Student: The target is a NifB/NifX family molybdenum-iron cluster-binding protein from Sulfurovum.

Target sequence: MRVVIPVKNRTDVFHDNMFKAPLFAVYTIDHIEPNVYCTCIDIINNPYSSPDDISPEHFENHGICDPESCTMEHITEHYILSHRMKSCDYVLADHFCANMTKALQEKGVAIYKISPFLHSPDIAIKNFILGVSLASKLQHIHFRT

Starting minibinder: SLEEIFKKRMKEIAKEYLSPEQLEEFEKALNEFIDILGFSDEDLAAMIEWLDEDGGKLYIFFQ

Co-folded model of the target and the binder:
């Protein structure tokens, strides 16, 4: 299983809108009994991050991402970014908009909301694995598609 | 311990959504995965705050 986490750096989760994150860390999660192993296998640069790397201003560096008010160009940027994540099963992110959600869904990538209290990729992944594992046990009892 | 507090909070929230039989399975799974994942006290404190802040969004696990 592969997950993507928006990060400020190798150790710190990026909690603002993930479209603006400087980096995306890619992890593999392998359940080899009795243990779970998490390995960072890639770091993806975001061409749409930081206004310091591109033109002066884009919605005052805050990027308001509303499908009703966004240009086709902005929507396309979300699809281009999501395409770089198409090999992953999940994105673990604190903030994201409808454009990102739609773009990821079209790539078959699910998005898992993480709490602002989960500061490191390590704890975010542990929280996710715990949640998915508990959900799997409950799905067995209460059948859903 | 923080681990016991976390387990208790998880079970209290799950009780609102699970039958007694389902809750027994949930407790067993919770104990198993906590042991496998190995949470520090700092991790557990963050997880407890997550439960308190988000109101036990355990149902999100089934989305």
């Amino acid at each position: 299983m592969r997950v993507v986490i928006p990060v400020k750096n190798r150790t710190d989760v990026f909690h603002d809108n993930m479209f603006k994150a400087p980096l995306f860390a890619v992890y593999t999660i392998d359940h080899i009994e009795p243990n779970v192993y998490c390995t960072c296998i890639d770091i993806i640069n975001n061409p749409y991050s930081s206004p310091d790397d591109i033109s002066p201003e884009h919605f005052e560096n805050h990027g308001i991402c509303d499908p009703e008010s966004c240009t086709m160009e902005h929507i396309t940027e979300h699809y281009i970014l999501s395409h770089r994540m198409k090999s992953c099963d999940y994105v673990l992110a604190d903030h994201f908009c409808a454009n990102m959600t739609k773009a990821l869904q079209e790539k078959g990538v699910a998005i898992y909301k993480i709490s602002p209290f989960l500061h490191s990729p390590d704890i975010a992944i542990k929280n996710f694995i715990l949640g998915v594992s508990l959900a799997s046990k409950l799905q067995h009892i209460h059948f859903r598609t | 311990s923080l681990e016991e507090i976390f387990k208790k909070r998880m079970k209290e929230i799950a009780k609102e959504y699970l039958s007694p039989e389902q809750l027994e399975e949930f407790e067993k799974a919770l104990n198993e995965f906590i042991d496998i994942l190995g949470f520090s006290d700092e991790d557990l404190a963050a997880m407890i705050e997550w439960l308190d802040e988000d109101g036990g969004k355990l149902y999100i696990f089934f989305q």

Tutor: All structures and binding changes here are computed predictions, not lab measurements.

Student: The first trial is p.Leu37Thr. Leu37, in the binder's second helix, rests against target Ile129 and Leu130. What happens to binding?

Tutor: Predicted binding decreases, and the binder has no reliable placement. Threonine is shorter and more polar, so it probably covers that greasy patch poorly.

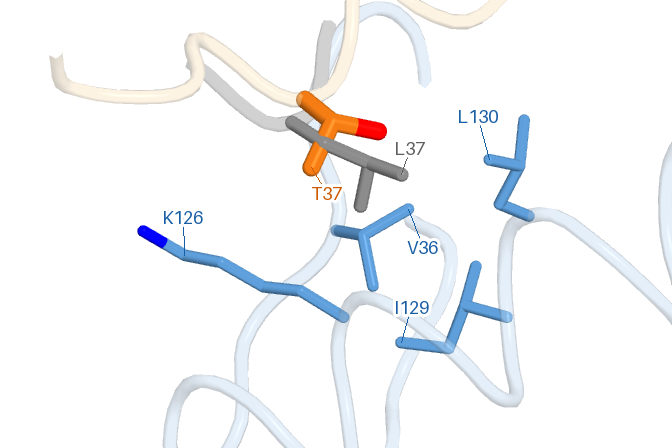
The p.Leu37Thr swap near target Ile129 and Leu130, with the old side chain gray, the new one orange and target residues blue. The close-ups each come from a single predicted structure, whose polar contacts are dashed; the description keeps to bonds found in a majority of the models.

Student: The starting design is still the current lead. Its Phe61, in helix four, contacts target Tyr112, Gly131 and Ala135. Can p.Phe61Ile out-bind it?

Tutor: No, the prediction is about a tie. Ile61 keeps only Gly131, while binder Leu18 replaces Glu25 against target Ile141. The ring seems dispensable, but we keep the current lead.

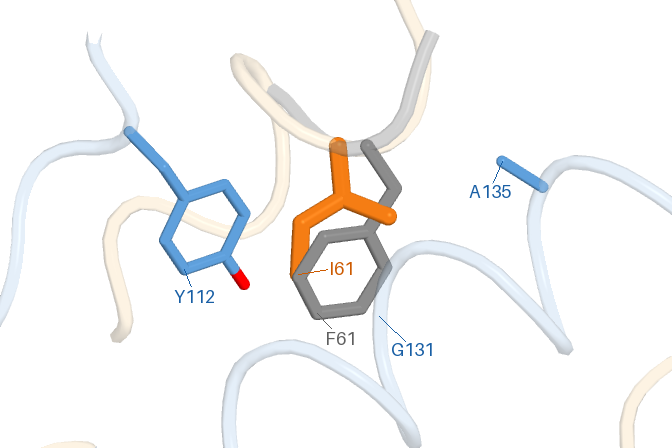
The p.Phe61Ile swap with target Tyr112, Gly131 and Ala135.

Student: Binder Asp43, in helix three, touches target Ile123 and forms a salt bridge with Lys126, close to the like-charged Asp122. Would p.Asp43Leu be worth keeping?

Tutor: No, predicted binding declines, and the pose becomes uncertain. Leucine removes any repulsion from Asp122, but losing the salt bridge probably costs more.

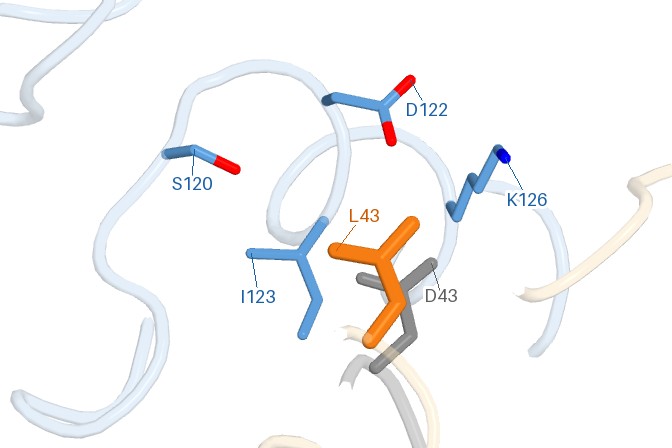
The p.Asp43Leu swap with target Asp122, Ile123 and Lys126.

Student: Binder Glu49, also in helix three, lies against target Phe117. Does p.Glu49Ile make a better or worse binder?

Tutor: Neither; it is predicted to stay comparable. Ile49 also meets Phe117, while binder Phe39 loses target Ile123. A greasier side chain apparently adds little here, and the swap is left behind.

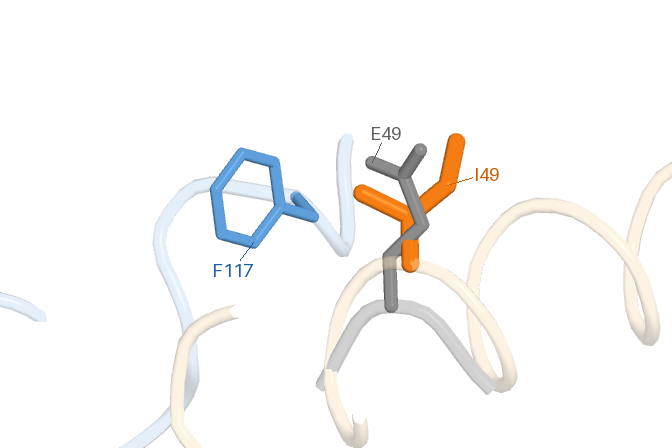
The p.Glu49Ile swap beside target Phe117.

Student: Suppose we try p.Leu37Phe/p.Asp43Pro, changing the binder's contact with target Ile129 and Leu130 and its bridge to Lys126. Is that an upgrade?

Tutor: No, a predicted downgrade, with no trustworthy pose. Phenylalanine may crowd the patch, while proline removes the charge and may strain the helix. We cannot separate their effects.

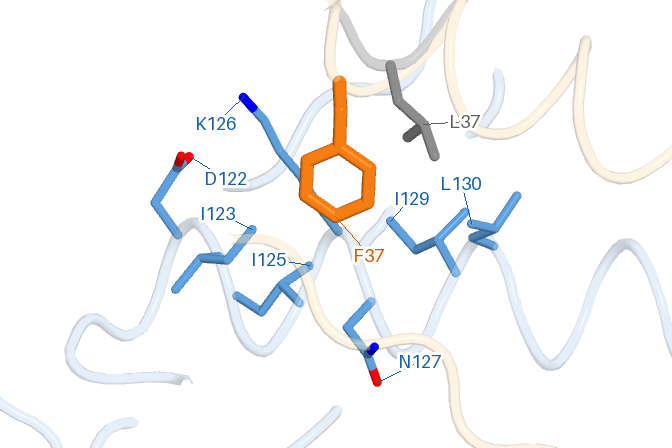
The p.Leu37Phe swap, laid onto the earlier pose, near target Lys126, Ile129 and Leu130.

Student: Next is p.Phe33Tyr/p.Asp43Lys. Binder Phe33 lies against target Ser133 and Lys137, and Asp43 pairs with Lys126. What happens?

Tutor: Computed binding drops, and the binder finds no convincing position. Lys43 would face another positive charge, a plausible cause, though the tyrosine's added hydroxyl could also matter.

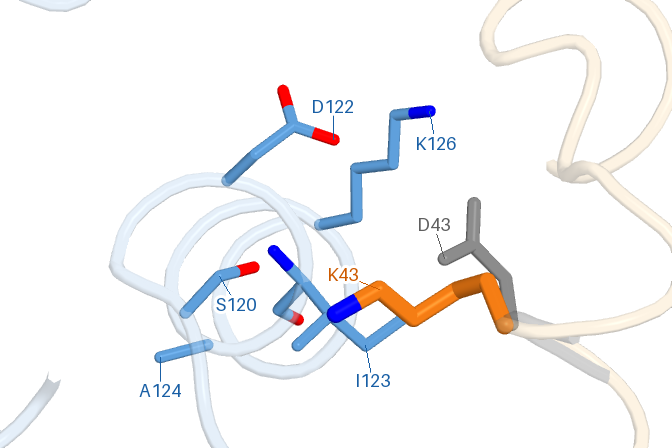
The p.Asp43Lys swap, laid onto the earlier pose, near target Asp122, Ile123 and Lys126.

Student: Binder Leu30, within helix two, touches target Leu134. Can p.Leu30Pro beat the current lead?

Tutor: No, it is predicted to fall short, and its placement is unreliable. Proline lacks the backbone hydrogen a helix needs, so it probably distorts this stretch of the binding face.

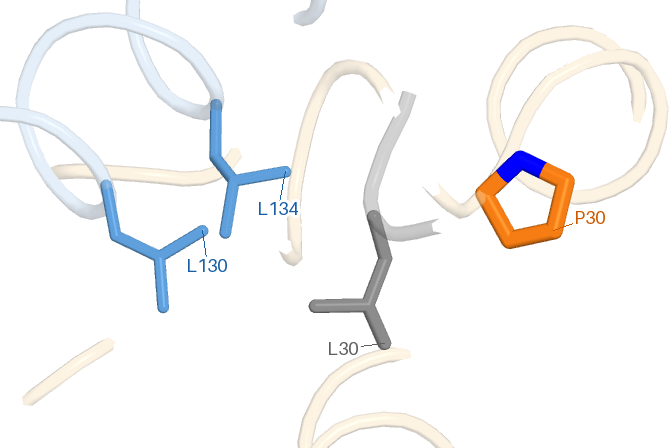
The p.Leu30Pro swap, laid onto the earlier pose, with target Leu130 and Leu134.

Student: Would p.Leu30Lys, at that same contact with target Leu134, be worth adopting?

Tutor: Not especially; predicted binding barely changes. Lys30 only grazes Leu130 and Leu134. Binder Met10 gains target Leu130, and Phe39 loses Ile123. Lysine suits helices, which suggests proline's problem is the backbone more than the missing leucine. The starting design stays.

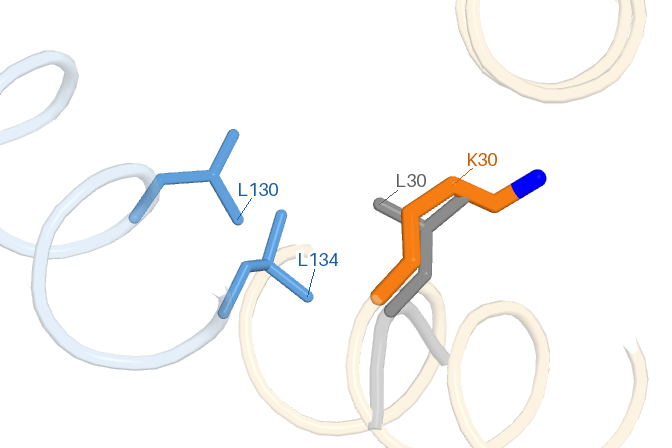
The p.Leu30Lys swap with target Leu130 and Leu134.

Student: Does p.Asp43Glu/p.Ile60Phe make a better or worse binder? Asp43 has its bridge to target Lys126, while Ile60, in helix four, has no consistent target contact.

Tutor: A better binder, by prediction, and it becomes the current lead. Glu43 keeps Ile123 and the salt bridge, and Phe60 has no lasting contact either. The pose shifts: binder Gln63 reaches target Tyr112 and hydrogen-bonds to the Lys113 backbone, while Phe39 and Met47 lose Ile123, and Met47 also loses Asn127. The longer acid may accommodate that shift, but neither swap can be credited alone.

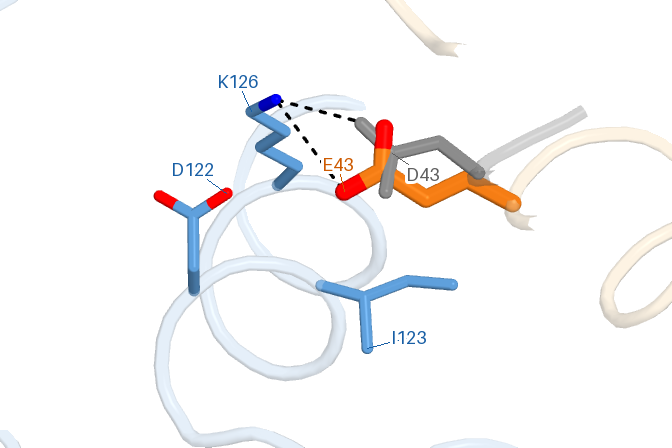
The p.Asp43Glu swap with target Asp122, Ile123 and Lys126.

Student: Suppose we add p.Gln22Met/p.Phe61Ile. Binder Gln22 touches target Ile141, and Phe61 now lacks a stable contact. An upgrade?

Tutor: Yes, a predicted upgrade, and both swaps carry forward. Met22 brushes Leu138 and Ile141, while Ile61 settles against Gly131, Leu134 and Ala135. Binder Met47 regains Ile123 and Asn127, though Gln63 loses Tyr112 and its hydrogen bond. Since p.Phe61Ile alone ties on the starting design, the gain may reflect the shifted pose, the methionine, or both.

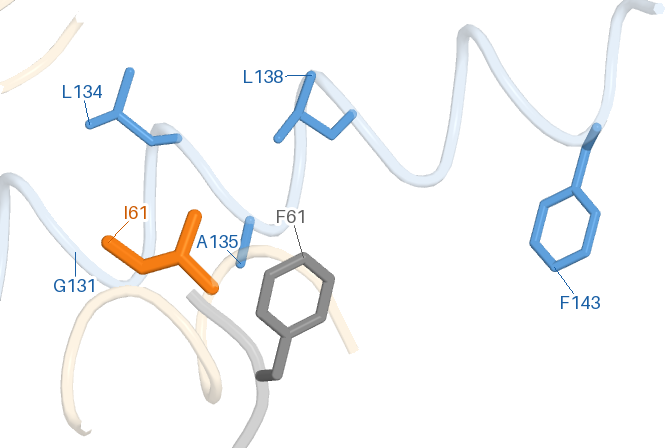
The p.Phe61Ile swap with target Gly131, Leu134 and Ala135.

Student: Binder Phe62 rests on target Leu138. What does p.Phe62Leu do to binding?

Tutor: Predicted binding decreases, so Phe62 stays. Leu62 makes no sustained contact, binder Phe60 loses target Tyr112, and Ile61 loses Ala135. The larger ring may help seat this end of helix four.

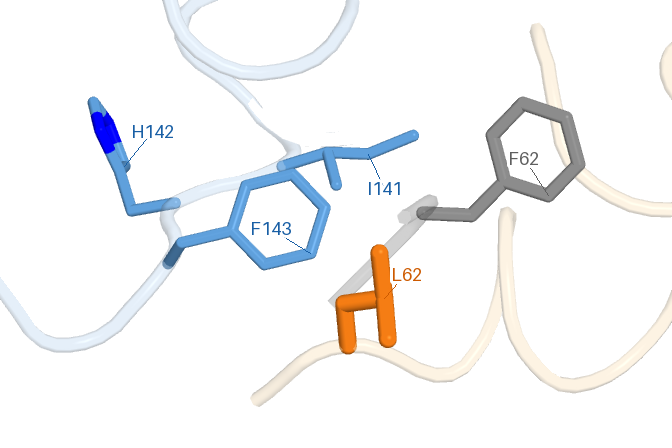
The p.Phe62Leu swap, with the old binder laid onto the new pose, near target Ile141, His142 and Phe143.

Student: Can p.Leu30Ile/p.Glu53Asp out-bind the current lead? Binder Leu30 touches target Leu134, and Glu53, in a loop, touches Phe117.

Tutor: No, it falls short in the prediction. Both new residues keep those partners, so the contacts don't explain it. Isoleucine is less comfortable in a helix and aspartate has less reach, but either could be responsible.

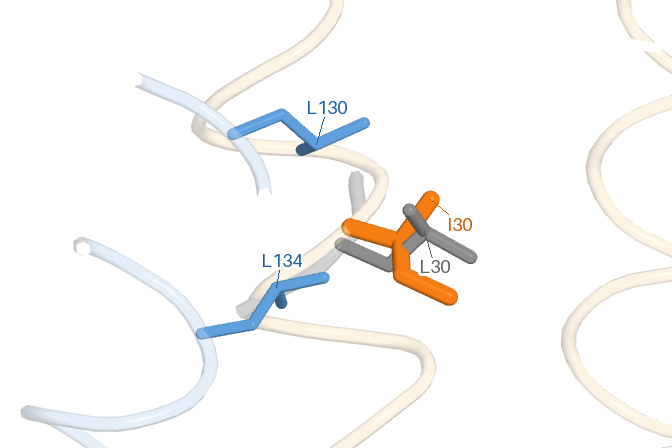
The p.Leu30Ile swap with target Leu130 and Leu134.

Student: Binder Phe39, in the loop after helix two, leans on target Lys126. Would p.Phe39Tyr be worth keeping?

Tutor: No, computed binding declines. Yet Tyr39 keeps Lys126, hydrogen-bonds to its backbone and adds Ile123. The contacts offer no explanation; perhaps taking the hydroxyl out of water costs more than its bond repays.

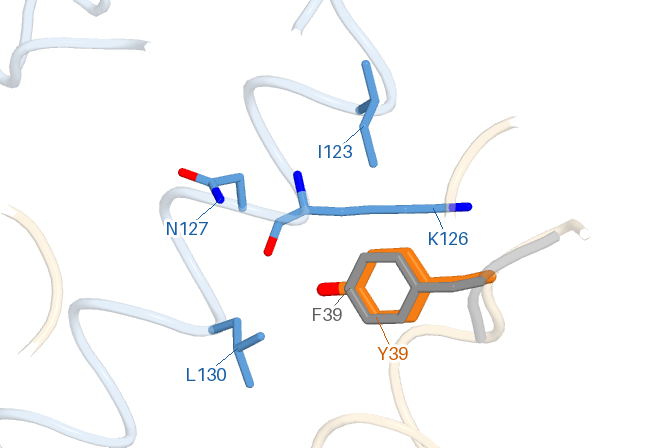
The p.Phe39Tyr swap with target Ile123, Lys126, Asn127 and Leu130.

Student: Binder Trp50, in the loop after helix three, lies against target Ser115. Is p.Trp50Asp better or worse?

Tutor: It is predicted to be better, and becomes the current lead. Asp50 hydrogen-bonds to Ser115 and touches Leu118, while binder Phe33 trades target Lys137 for Leu134. A small hydrogen-bond acceptor probably suits the serine better than a bulky ring does.

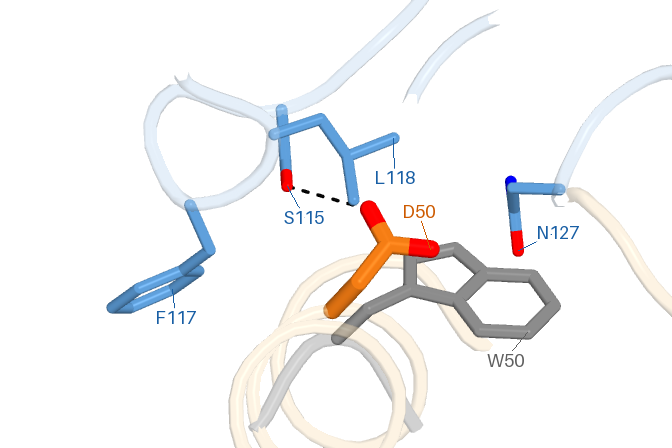
The p.Trp50Asp swap with target Ser115, Phe117 and Leu118.

Student: Suppose we swap in p.Lys57Pro. Binder Lys57, early in helix four, contacts target Tyr112. Is that an upgrade?

Tutor: Yes, a predicted upgrade, so it joins the current lead. Pro57 meets Leu130 instead. Binder Glu32 gains a salt bridge to target Lys137, and Asp54 reaches Lys113, though Asp50 loses Leu118, Glu53 loses Phe117 and Ile61 loses Gly131. Proline is often comfortable in a helix's first turn, and may steady this one while adding a nonpolar contact.

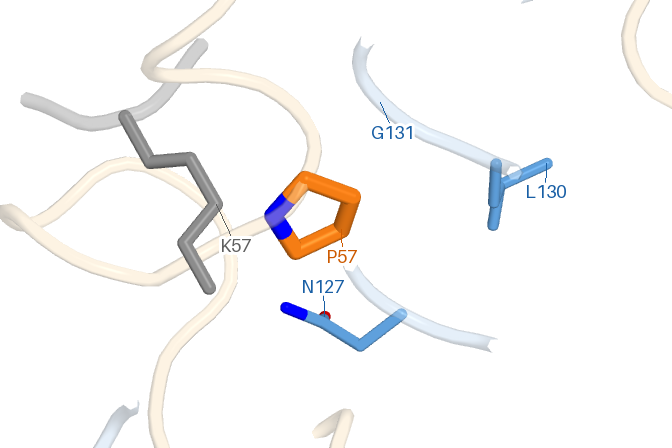
The p.Lys57Pro swap, with the old binder laid onto the new pose, near target Asn127, Leu130 and Gly131.

Student: What happens with p.Ala46Ile/p.Asp54Phe? Binder Ala46 only skims target Phe117 and Leu118, and Asp54 touches Lys113.

Tutor: Predicted binding stays about level, so neither is kept. Ile46 meets Phe117 and Ile123, and Phe54 covers Ser115, Pro116 and Phe117. However, binder Gly55 loses its backbone hydrogen bond to target Asn127, and Asp50 fits less closely against Ser115. The gains and losses may cancel.

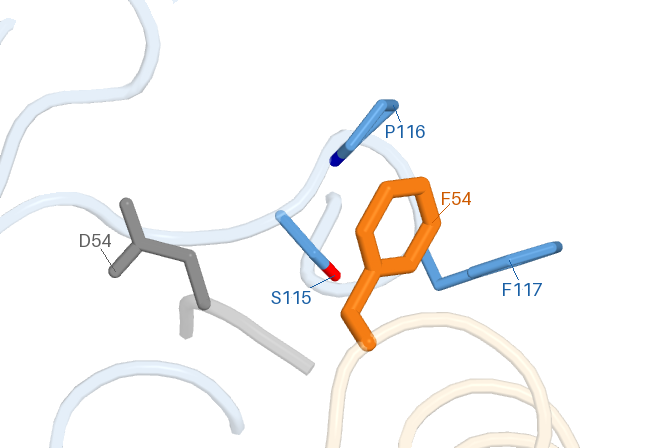
The p.Asp54Phe swap, with the old binder laid onto the new pose, near target Ser115, Pro116 and Phe117.

Student: Which design comes out best overall?

Tutor: The one carrying p.Gln22Met/p.Asp43Glu/p.Trp50Asp/p.Lys57Pro/p.Ile60Phe/p.Phe61Ile. It is predicted to bind far better than the start, with a confidently modelled interface.

Final sequence: SLEEIFKKRMKEIAKEYLSPEMLEEFEKALNEFIDILGFSDEELAAMIEDLDEDGGPLYFIFQ

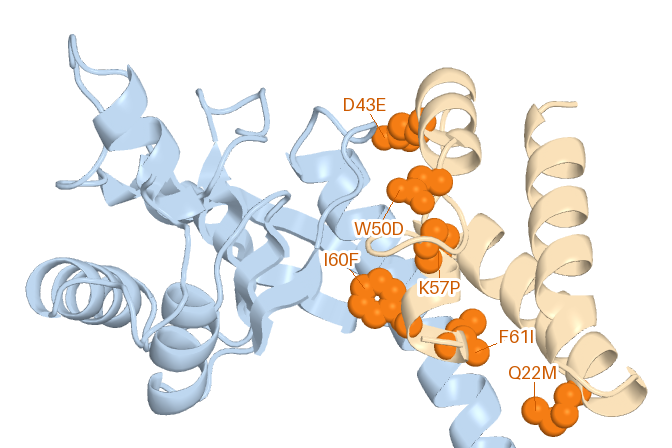
The final complex, with the target pale blue, the binder pale orange and side chains that differ from the start as orange spheres.

Student: What does this target want from a binder?

Tutor: The predictions favor nonpolar cover along the target's helical surface from Ile123 to Ile141. Binder Leu37 meets Ile129 and Leu130, Phe26 and Phe33 meet Leu134, and Met22 meets Leu138. From helix four, Pro57 touches Leu130, Ile61 spans Leu134, Ala135 and Leu138, and Phe60 ends up against Tyr112, Phe128, Gly131 and Val132.

Around that surface, they favor matched polar partners: an acid at binder position 43 for target Lys126, and a small acceptor at 50 for Ser115. The best model also pairs Glu32 with Lys137, and has backbone hydrogen bonds from Gly38 to Lys126 and Gly55 to Asn127.

They argue against removing the acid at 43, putting threonine at 37, placing proline inside helix two, adding a hydroxyl to Phe39, or shrinking Phe62, even though it has no steady contact in the final model. Extra hydrophobic bulk around target Phe117 brings no clear predicted gain, so more contact alone is a poor guide.